# A nanobody against the SET domain of SETD7

A helical tryptophan offers its broad indole ring at one side of this site, which extends across strands and loops to a phenylalanine. The target is the SET domain of the histone-lysine N-methyltransferase SETD7 from *Halocynthia roretzi*.

Target: ELVYAAPSKIPNAGEGLYAKCDVDQDTVMAFYNGVRLKQDEVENRDWSQNSNTISLTDDIAIDVPEEYVSTDNYCASLGHKVNHSFDPNCRYDIYQHPRFGFIKCVRTIRGVSEGDELTVHYT

Starting nanobody: QLQLVESGGGLVQAGGSMRLSCAASGTIGYYLMGWHRQAPGKQRELVAKIHRGTPYYDDSVKGRFTISRDNTKNTVYLQMNSLKVEDTAVYYCAAYSGRGLPYEYWGQGTQVTVSS

The predicted pose of the binder on its target:
């Protein structure tokens, strides 16, 4: 396992995800998996439910339900713990998982050192 | 549906200061929030964005404007200092769902007019 959760260095961000060791560019650091929803369901539901939802395709999103957001309750998929940065070291990417099929992952876009907080650009 | 309402606009002399507020109908703490502006005859342009505690500014306002948020009040602020006539525009608050989701929410805008 290449990552650990800890308090974010980003103000008011709660937890973030950190590298356990030095890794090269294009390394898959974490999976973003959860419940598949139709995009129109995501659009039409209460805004508060969408804080950990990620697009998969034009028609499908992946959601981490509220009861599974905490690492105390759900630690098989950690992609939702990665915080936003305007100068990120990772990106979300499509990943073909041998068990779950197509999901999203967090993949490095440059070399990352042990102890660095992993970040993506959300938009 | 997230609803956004801007306030605090008005007339101000060049060199002056003004603070805009954007009140949201729901929680904003996890979302990217932004201020945009549209001057007469121009395209709407980004002014500033904030995600949690991390801001980003367009070069035209860097050092003069400050974006901030109060998550307990679900409110985003834009403090505008050293105002110039070219800052005259309608200012819009925006919220972005992020993570590749296409959903954006916009306020109705508030007019800021900077007179020389």
């Amino acid at each position: 396992e290449l990552v650990y959760a800890a308090p974010s260095k980003i103000p008011n961000a709660g937890e973030g995800l950190y590298a356990k060791c030095d890794v090269d560019q294009d390394t898959v650091m974490a999976f973003y998996n959860g419940v598949r929803l139709k995009q129109d369901e995501v659009e039409n539901r209460d805004w508060s439910q969408n804080s950990n939802t990620i697009s998969l395709t034009d028609d499908i999103a992946i959601d981490v339900p509220e009861e599974y957001v905490s690492t105390d309750n759900y630690c098989a998929s950690l992609g939702h713990k990665v915080n936003h940065s305007f100068d990120p070291n990772c990106r979300y990417d499509i990943y073909q998982h041998p068990r779950f099929g197509f999901i999203k992952c967090v993949r490095t876009i440059r070399g990352v050192s042990e102890g660095d907080e992993l970040t993506v650009h959300y938009t | 549906q997230l609803q956004l309402v801007e306030s605090g606009g008005g007339l101000v002399q060049a060199g002056g200061s003004m603070r805009l507020s954007c009140a949201a109908s729901g929680t904003i703490g996890y979302y990217l929030m932004g201020w945009h502006r549209q001057a007469p005859g121009k395209q709407r342009e980004l002014v500033a964005k904030i995600h949690r505690g991390t801001p980003y500014y367009d070069d035209s306002v860097k050092g003069r404007f400050t974006i901030s948020r109060d998550n307990t009040k679900n409110t985003v602020y834009l403090q505008m200092n050293s105002l110039k006539v070219e800052d005259t525009a309608v200012y819009y608050c925006a919220a972005y769902s992020g993570r590749g989701l296409p959903y954006e929410y916009w306020g109705q805008g508030t007019q800021v007019t900077v007179s020389s």

Structures and binding changes alike come from a prediction model and are not measured. Numbering is sequential along each chain, with no antibody scheme. Each design builds on the running best, which changes only when bettered.

## CDR3 and CDR2 around the site

We begin with alanine in place of Pro102, in CDR3. Against the starting nanobody, the variant is predicted to bind more weakly. Proline only grazes target Gln39, yet without it no reliable pose emerges, so its ring may help shape the loop.

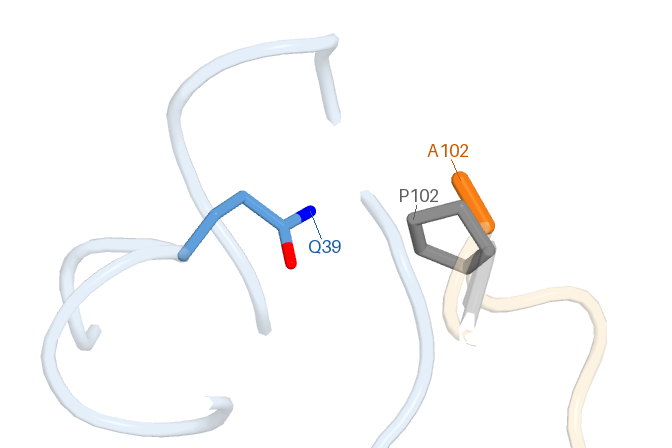
Alanine (orange) in place of Pro102 (gray), beside target Gln39 (blue). In every panel, a dashed line is a polar contact in that particular model; the text follows the consensus of the predictions, so the two can differ.

For this binder, isoleucine in place of Tyr56 together with histidine in place of Tyr103 hinders predicted binding. In CDR2, Tyr56 lies against target Phe86; in CDR3, Tyr103 hydrogen-bonds to target Gln39 and leans on Glu43. The variant cannot be placed confidently, and neither substitution can be blamed alone.

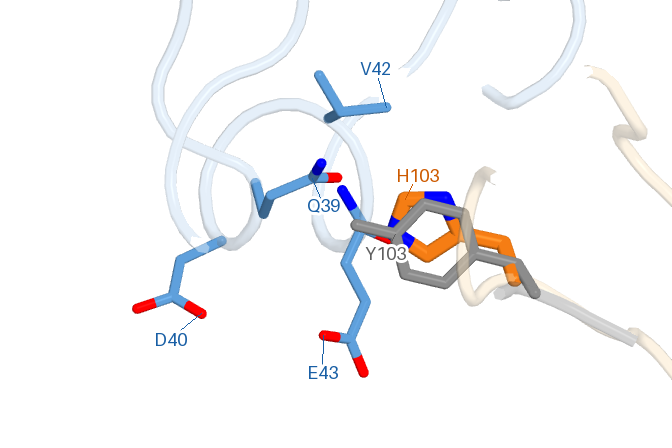
Histidine in place of Tyr103, near target Gln39 and Glu43.

With isoleucine in place of Gly98, the design is a stronger predicted binder and becomes the running best. Glycine hardly reaches target Tyr122, whereas isoleucine rests against it, plausibly burying more nonpolar surface. CDR1 adjusts too: Tyr30 gains target Trp47 and Ser48, and Leu32 gains target Thr123. Target Trp47, however, loses binder Tyr105 and its hydrogen bond with binder Tyr31.

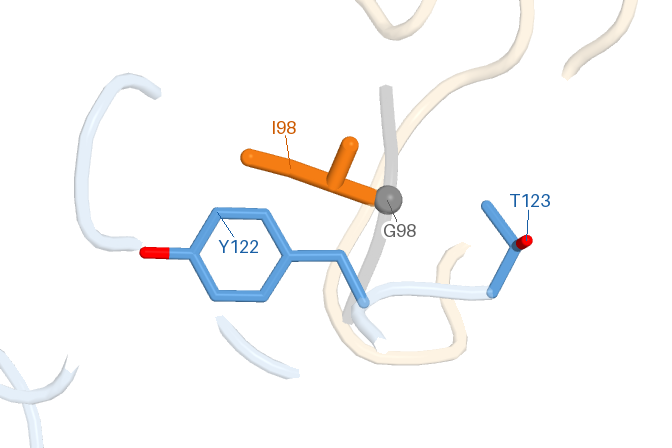
Isoleucine in place of Gly98, beside target Tyr122 and Thr123.

For modelled binding, leucine in place of Thr54 is beneficial, and it is carried forward. This CDR2 position keeps target Phe86 and now reaches Ile10 as well. A longer, nonpolar side chain seems to suit these hydrophobic neighbours.

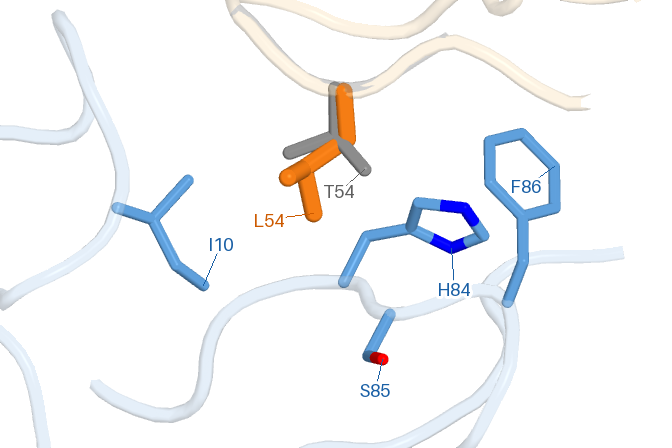
Leucine in place of Thr54, near target Ile10 and Phe86.

## The CDR3 tip among the target's tyrosines

Arginine in place of Ser97 with glycine in place of Arg99 looks, in the prediction, like a large step backward. Ser97 touches target Trp47, while Arg99 hydrogen-bonds to target Tyr32, Tyr92 and Tyr122. No dependable pose remains, which could reflect the added bulk, the missing side chain or both.

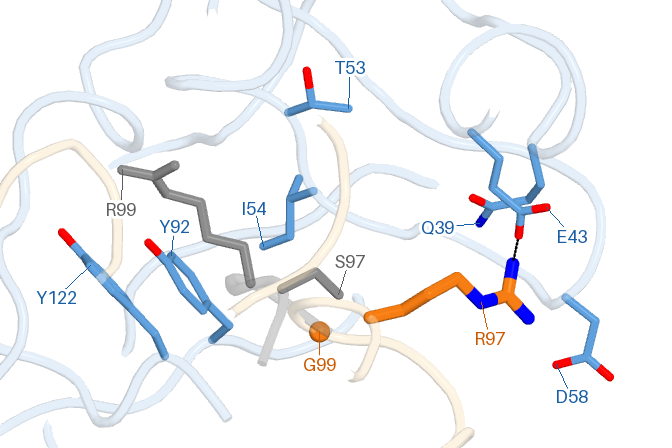
Arginine in place of Ser97 and glycine in place of Arg99, with target Glu43, Tyr92 and Tyr122.

Now take glutamine in place of Arg99 alone: it is predicted to bind much more weakly than the running best. Again the pose is uncertain. Presumably the shorter, neutral amide cannot reproduce arginine's packing and hydrogen bonding among the tyrosines.

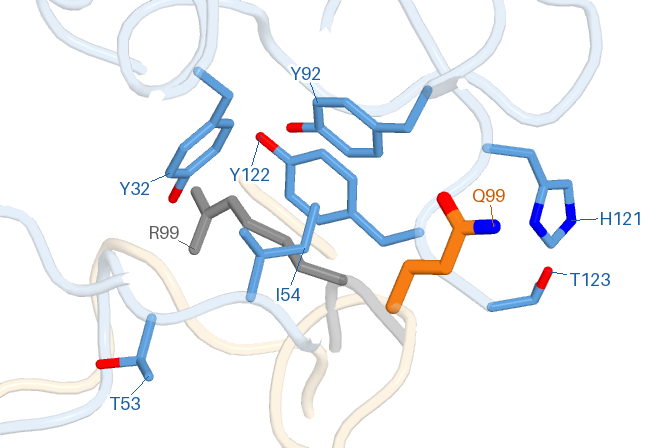
Glutamine in place of Arg99, with target Tyr32, Tyr92 and Tyr122.

## Along the target's loops

Tyrosine in place of Arg52, in CDR2, hinders computed binding. The ring keeps target Ala13 and adds Asn12, but arginine's hydrogen bond to target Asn83 disappears. The extra packing apparently does not repay that polar contact.

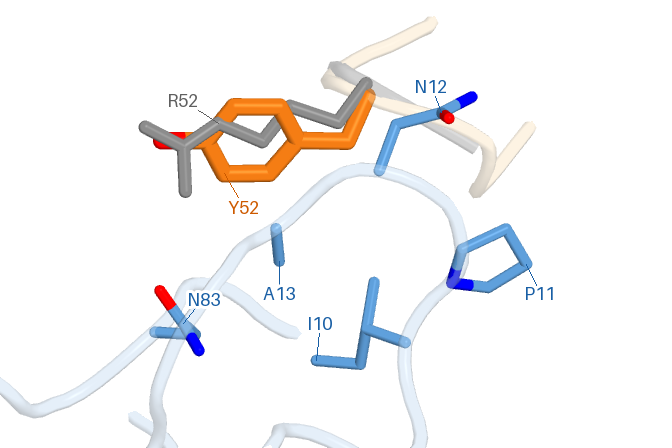
Tyrosine in place of Arg52, near target Asn12, Ala13 and Asn83.

Aspartate in place of Tyr96, early in CDR3, gives a weaker predicted binder. Either residue merely brushes target Thr123, so the effect may be indirect. Binder Leu32 loses that threonine, and binder Arg99 trades its side-chain hydrogen bonds with target Tyr92 and Tyr122 for bonds to the target backbone at Asn50 and Thr53.

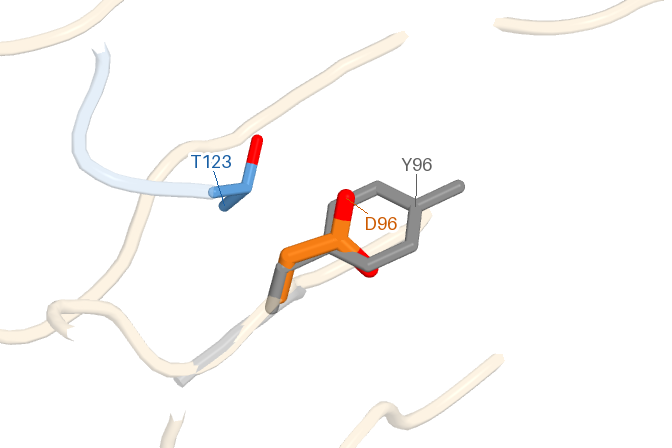
Aspartate in place of Tyr96, beside target Thr123.

For predicted binding, alanine in place of Leu32 is strongly detrimental. This CDR1 leucine spans target Phe86 and Thr123, while alanine only skims the threonine. A methyl group probably leaves a gap in the packing.

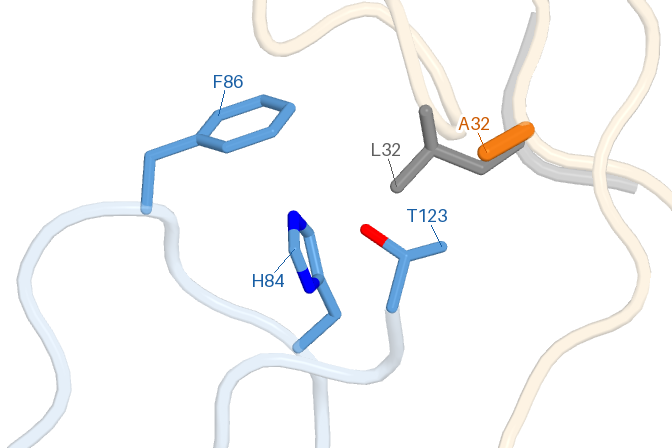
Alanine in place of Leu32, with target His84, Phe86 and Thr123.

## Around target Tyr122 and Trp47

Threonine in place of Pro55 with histidine in place of Gly100 looks like a large predicted improvement, and both enter the running best. Binder position 55 stays at the fringe of target Phe86. His100 nestles against target Tyr92, Tyr122 and Thr123 and hydrogen-bonds to the backbone at His121 and Tyr122, where glycine made little contact. Binder Leu32, Leu54 and Arg99 also gain contacts. The geometry points to histidine, but no design isolates its share.

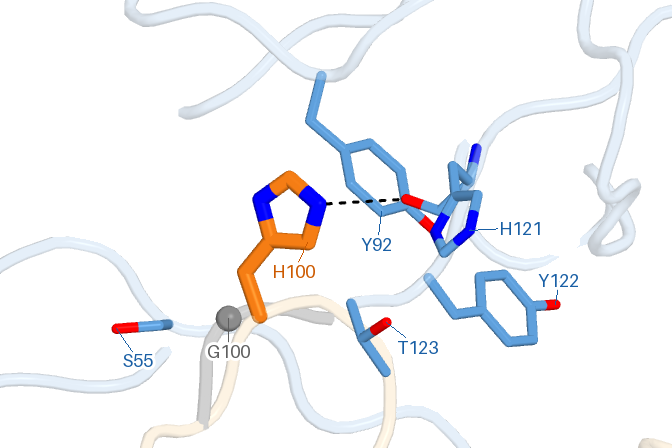
Histidine in place of Gly100, with target Tyr92, His121, Tyr122 and Thr123.

Set against this new running best, tyrosine in place of Arg99 is expected to bind more weakly. Most packing and the backbone pairing survive, but side-chain hydrogen bonds to target Tyr32, Asn52, Tyr92 and Tyr122 go. Filling this pocket seems insufficient without suitably placed polar atoms.

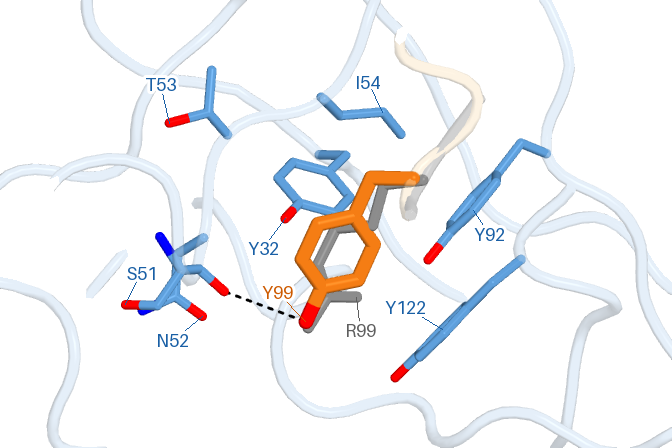
Tyrosine in place of Arg99, among target Tyr32, Asn52, Tyr92 and Tyr122.

Histidine in place of Arg99 is roughly neutral for predicted binding, so arginine stays. Histidine gives up several hydrogen bonds but retains the one to target Tyr32, the backbone pairing and most packing. A flat, polar group may therefore matter more here than a permanent positive charge.

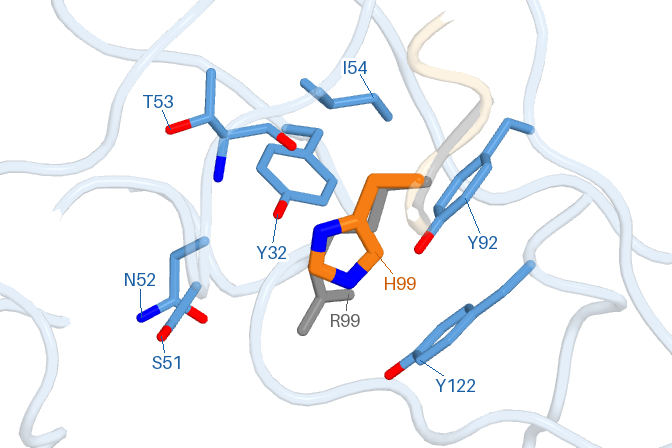
Histidine in place of Arg99, among target Tyr32, Thr53, Tyr92 and Tyr122.

Isoleucine in place of Ser97 makes a much weaker modelled binder. It still touches target Trp47, and binder Arg99 loses its hydrogen bond to target Asn52. Branching beside the backbone might strain CDR3, but the contacts do not explain so large a drop.

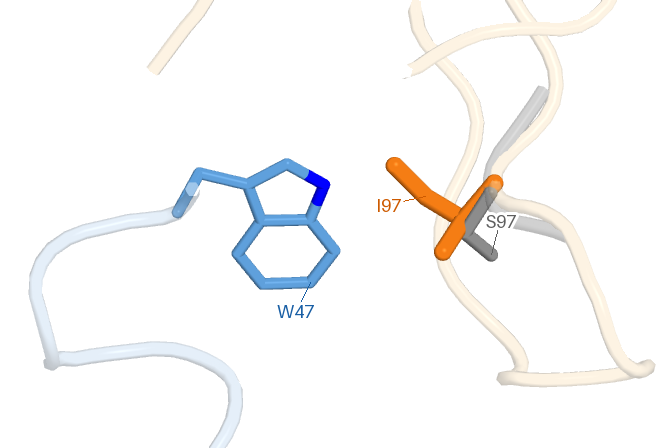
Isoleucine in place of Ser97, beside target Trp47.

Phenylalanine in place of Ser97 is detrimental to computed binding. The ring makes only glancing contact with target Val42, Trp47, Asn50 and Thr123, and binder Tyr103 loses target Trp47. Serine seems to fit best, though size cannot be the whole reason, since isoleucine costs more than this larger residue.

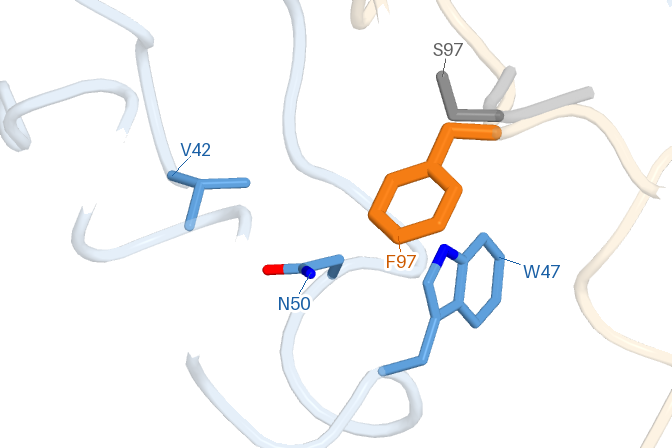
Phenylalanine in place of Ser97, near target Val42, Trp47 and Asn50.

Frankly, isoleucine in place of His100 looks like a major predicted setback. The residue leaves target Tyr92 and the His121 to Thr123 stretch for Val42, Trp47, Asn50 and Thr53, and its CDR3 neighbours change contacts too. A side chain unable to hydrogen-bond may let the loop settle differently.

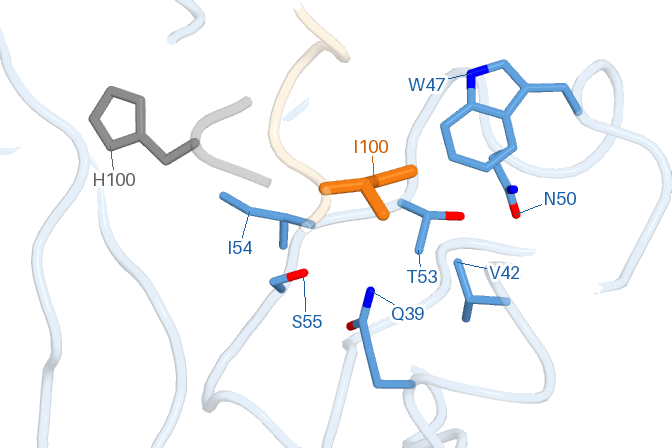
Isoleucine in place of His100, with the old binder laid onto the new pose, near target Val42, Trp47, Asn50 and Thr53.

## CDR2 against target Phe86

The design with isoleucine in place of Tyr56, this time alone, is predicted to bind far more weakly than the running best. It has no trustworthy pose to inspect. Tyrosine rests on target Phe86, and a branched aliphatic group is probably a poor replacement for that aromatic contact.

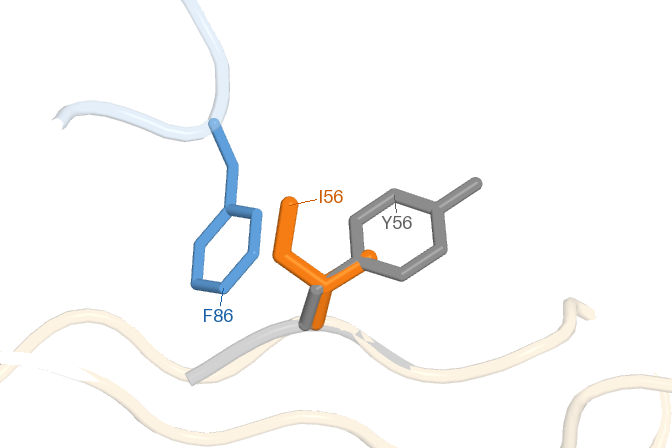
Isoleucine in place of Tyr56, laid onto the earlier design's pose beside target Phe86.

Lysine in place of Leu54 severely hinders modelled binding. Leucine covers target Ile10, Ser85 and Phe86, whereas the lysine variant finds no convincing position. Burying a charge against this largely hydrophobic patch is likely to be costly.

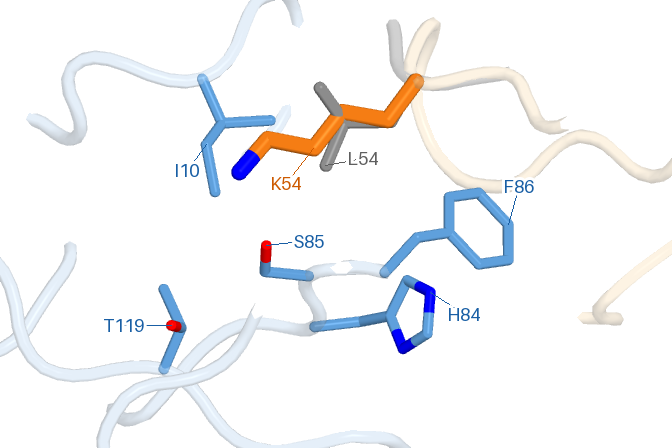
Lysine in place of Leu54, laid onto the earlier design's pose near target Ile10, Ser85 and Phe86.

## CDR3 along the target's strand

With tryptophan in place of Leu101, we get a much weaker predicted binder. The indole keeps leucine's target partners, Val42, Thr53, Ile54 and Ser55, and adds Gln39, Trp47 and Ala61. However, binder Arg99 loses its backbone pairing with target Ser55, and binder Ser97 loses target Trp47. The bulk seems to gain contacts by unseating its neighbours.

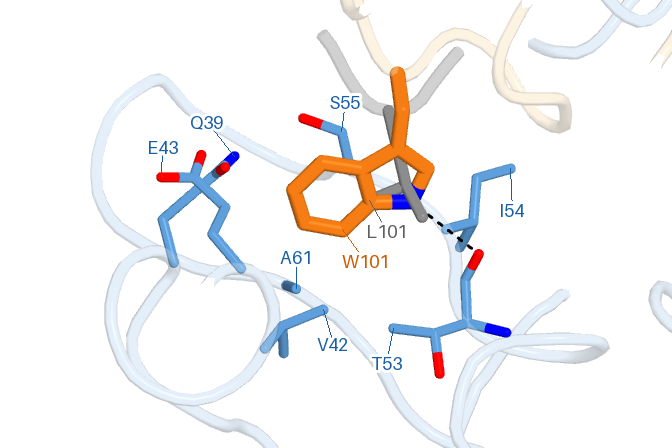
Tryptophan in place of Leu101, with target Gln39, Val42, Ile54 and Ser55.

Lysine in place of Arg99 with glycine in place of His100 is detrimental to predicted binding. Lysine keeps side-chain hydrogen bonds to target Tyr32 and Asn52 but loses those to Tyr92 and Tyr122. Glycine retains only the backbone pairing with target Tyr122. Either substitution could account for the decline.

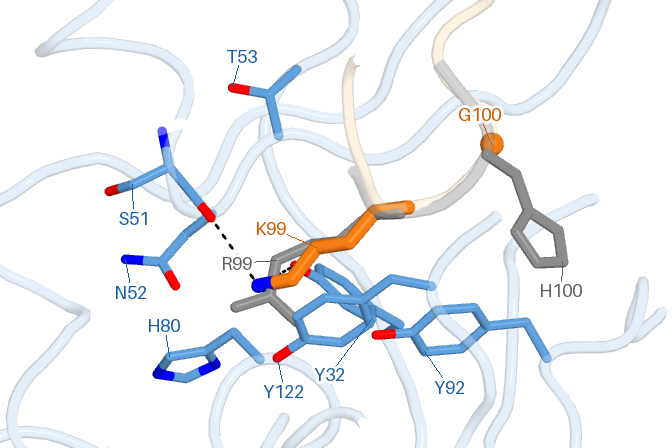
Lysine in place of Arg99 and glycine in place of His100, with target Tyr32, Asn52, Tyr92 and Tyr122.

## The whole interface

The best design overall carries Leu54, Thr55, Ile98 and His100. Its interface is modelled with confidence, and it is predicted to bind far better than the start.

Final nanobody: QLQLVESGGGLVQAGGSMRLSCAASGTIGYYLMGWHRQAPGKQRELVAKIHRGLTYYDDSVKGRFTISRDNTKNTVYLQMNSLKVEDTAVYYCAAYSIRHLPYEYWGQGTQVTVSS

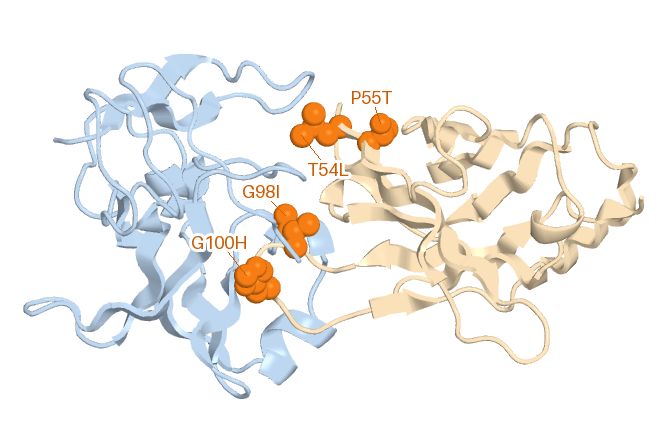
The final complex, with the target pale blue, the binder pale orange and side chains that differ from the start as orange spheres.

The predictions favor a CDR3 that pairs with the target backbone at Ser55 and Tyr122 and sets a flat, polar side chain among the target's tyrosines: arginine or histidine at binder position 99. Around it they prefer hydrophobic Ile98, hydrogen-bonding His100, small Ser97, moderately sized Leu101, Tyr96 and Pro102. Binder Tyr30, Tyr31 and Tyr103 cover target Trp47, though none is tested alone.

Around target Phe86, they favor nonpolar leucines at binder positions 32 and 54 and aromatic Tyr56, with binder Arg52 reaching target Asn83 nearby. They argue against shrinking binder position 32, putting lysine at 54 or aspartate at 96, removing the ring at 56, enlarging 97 or 101, and giving up well-placed polar groups at 52, 99 or 100.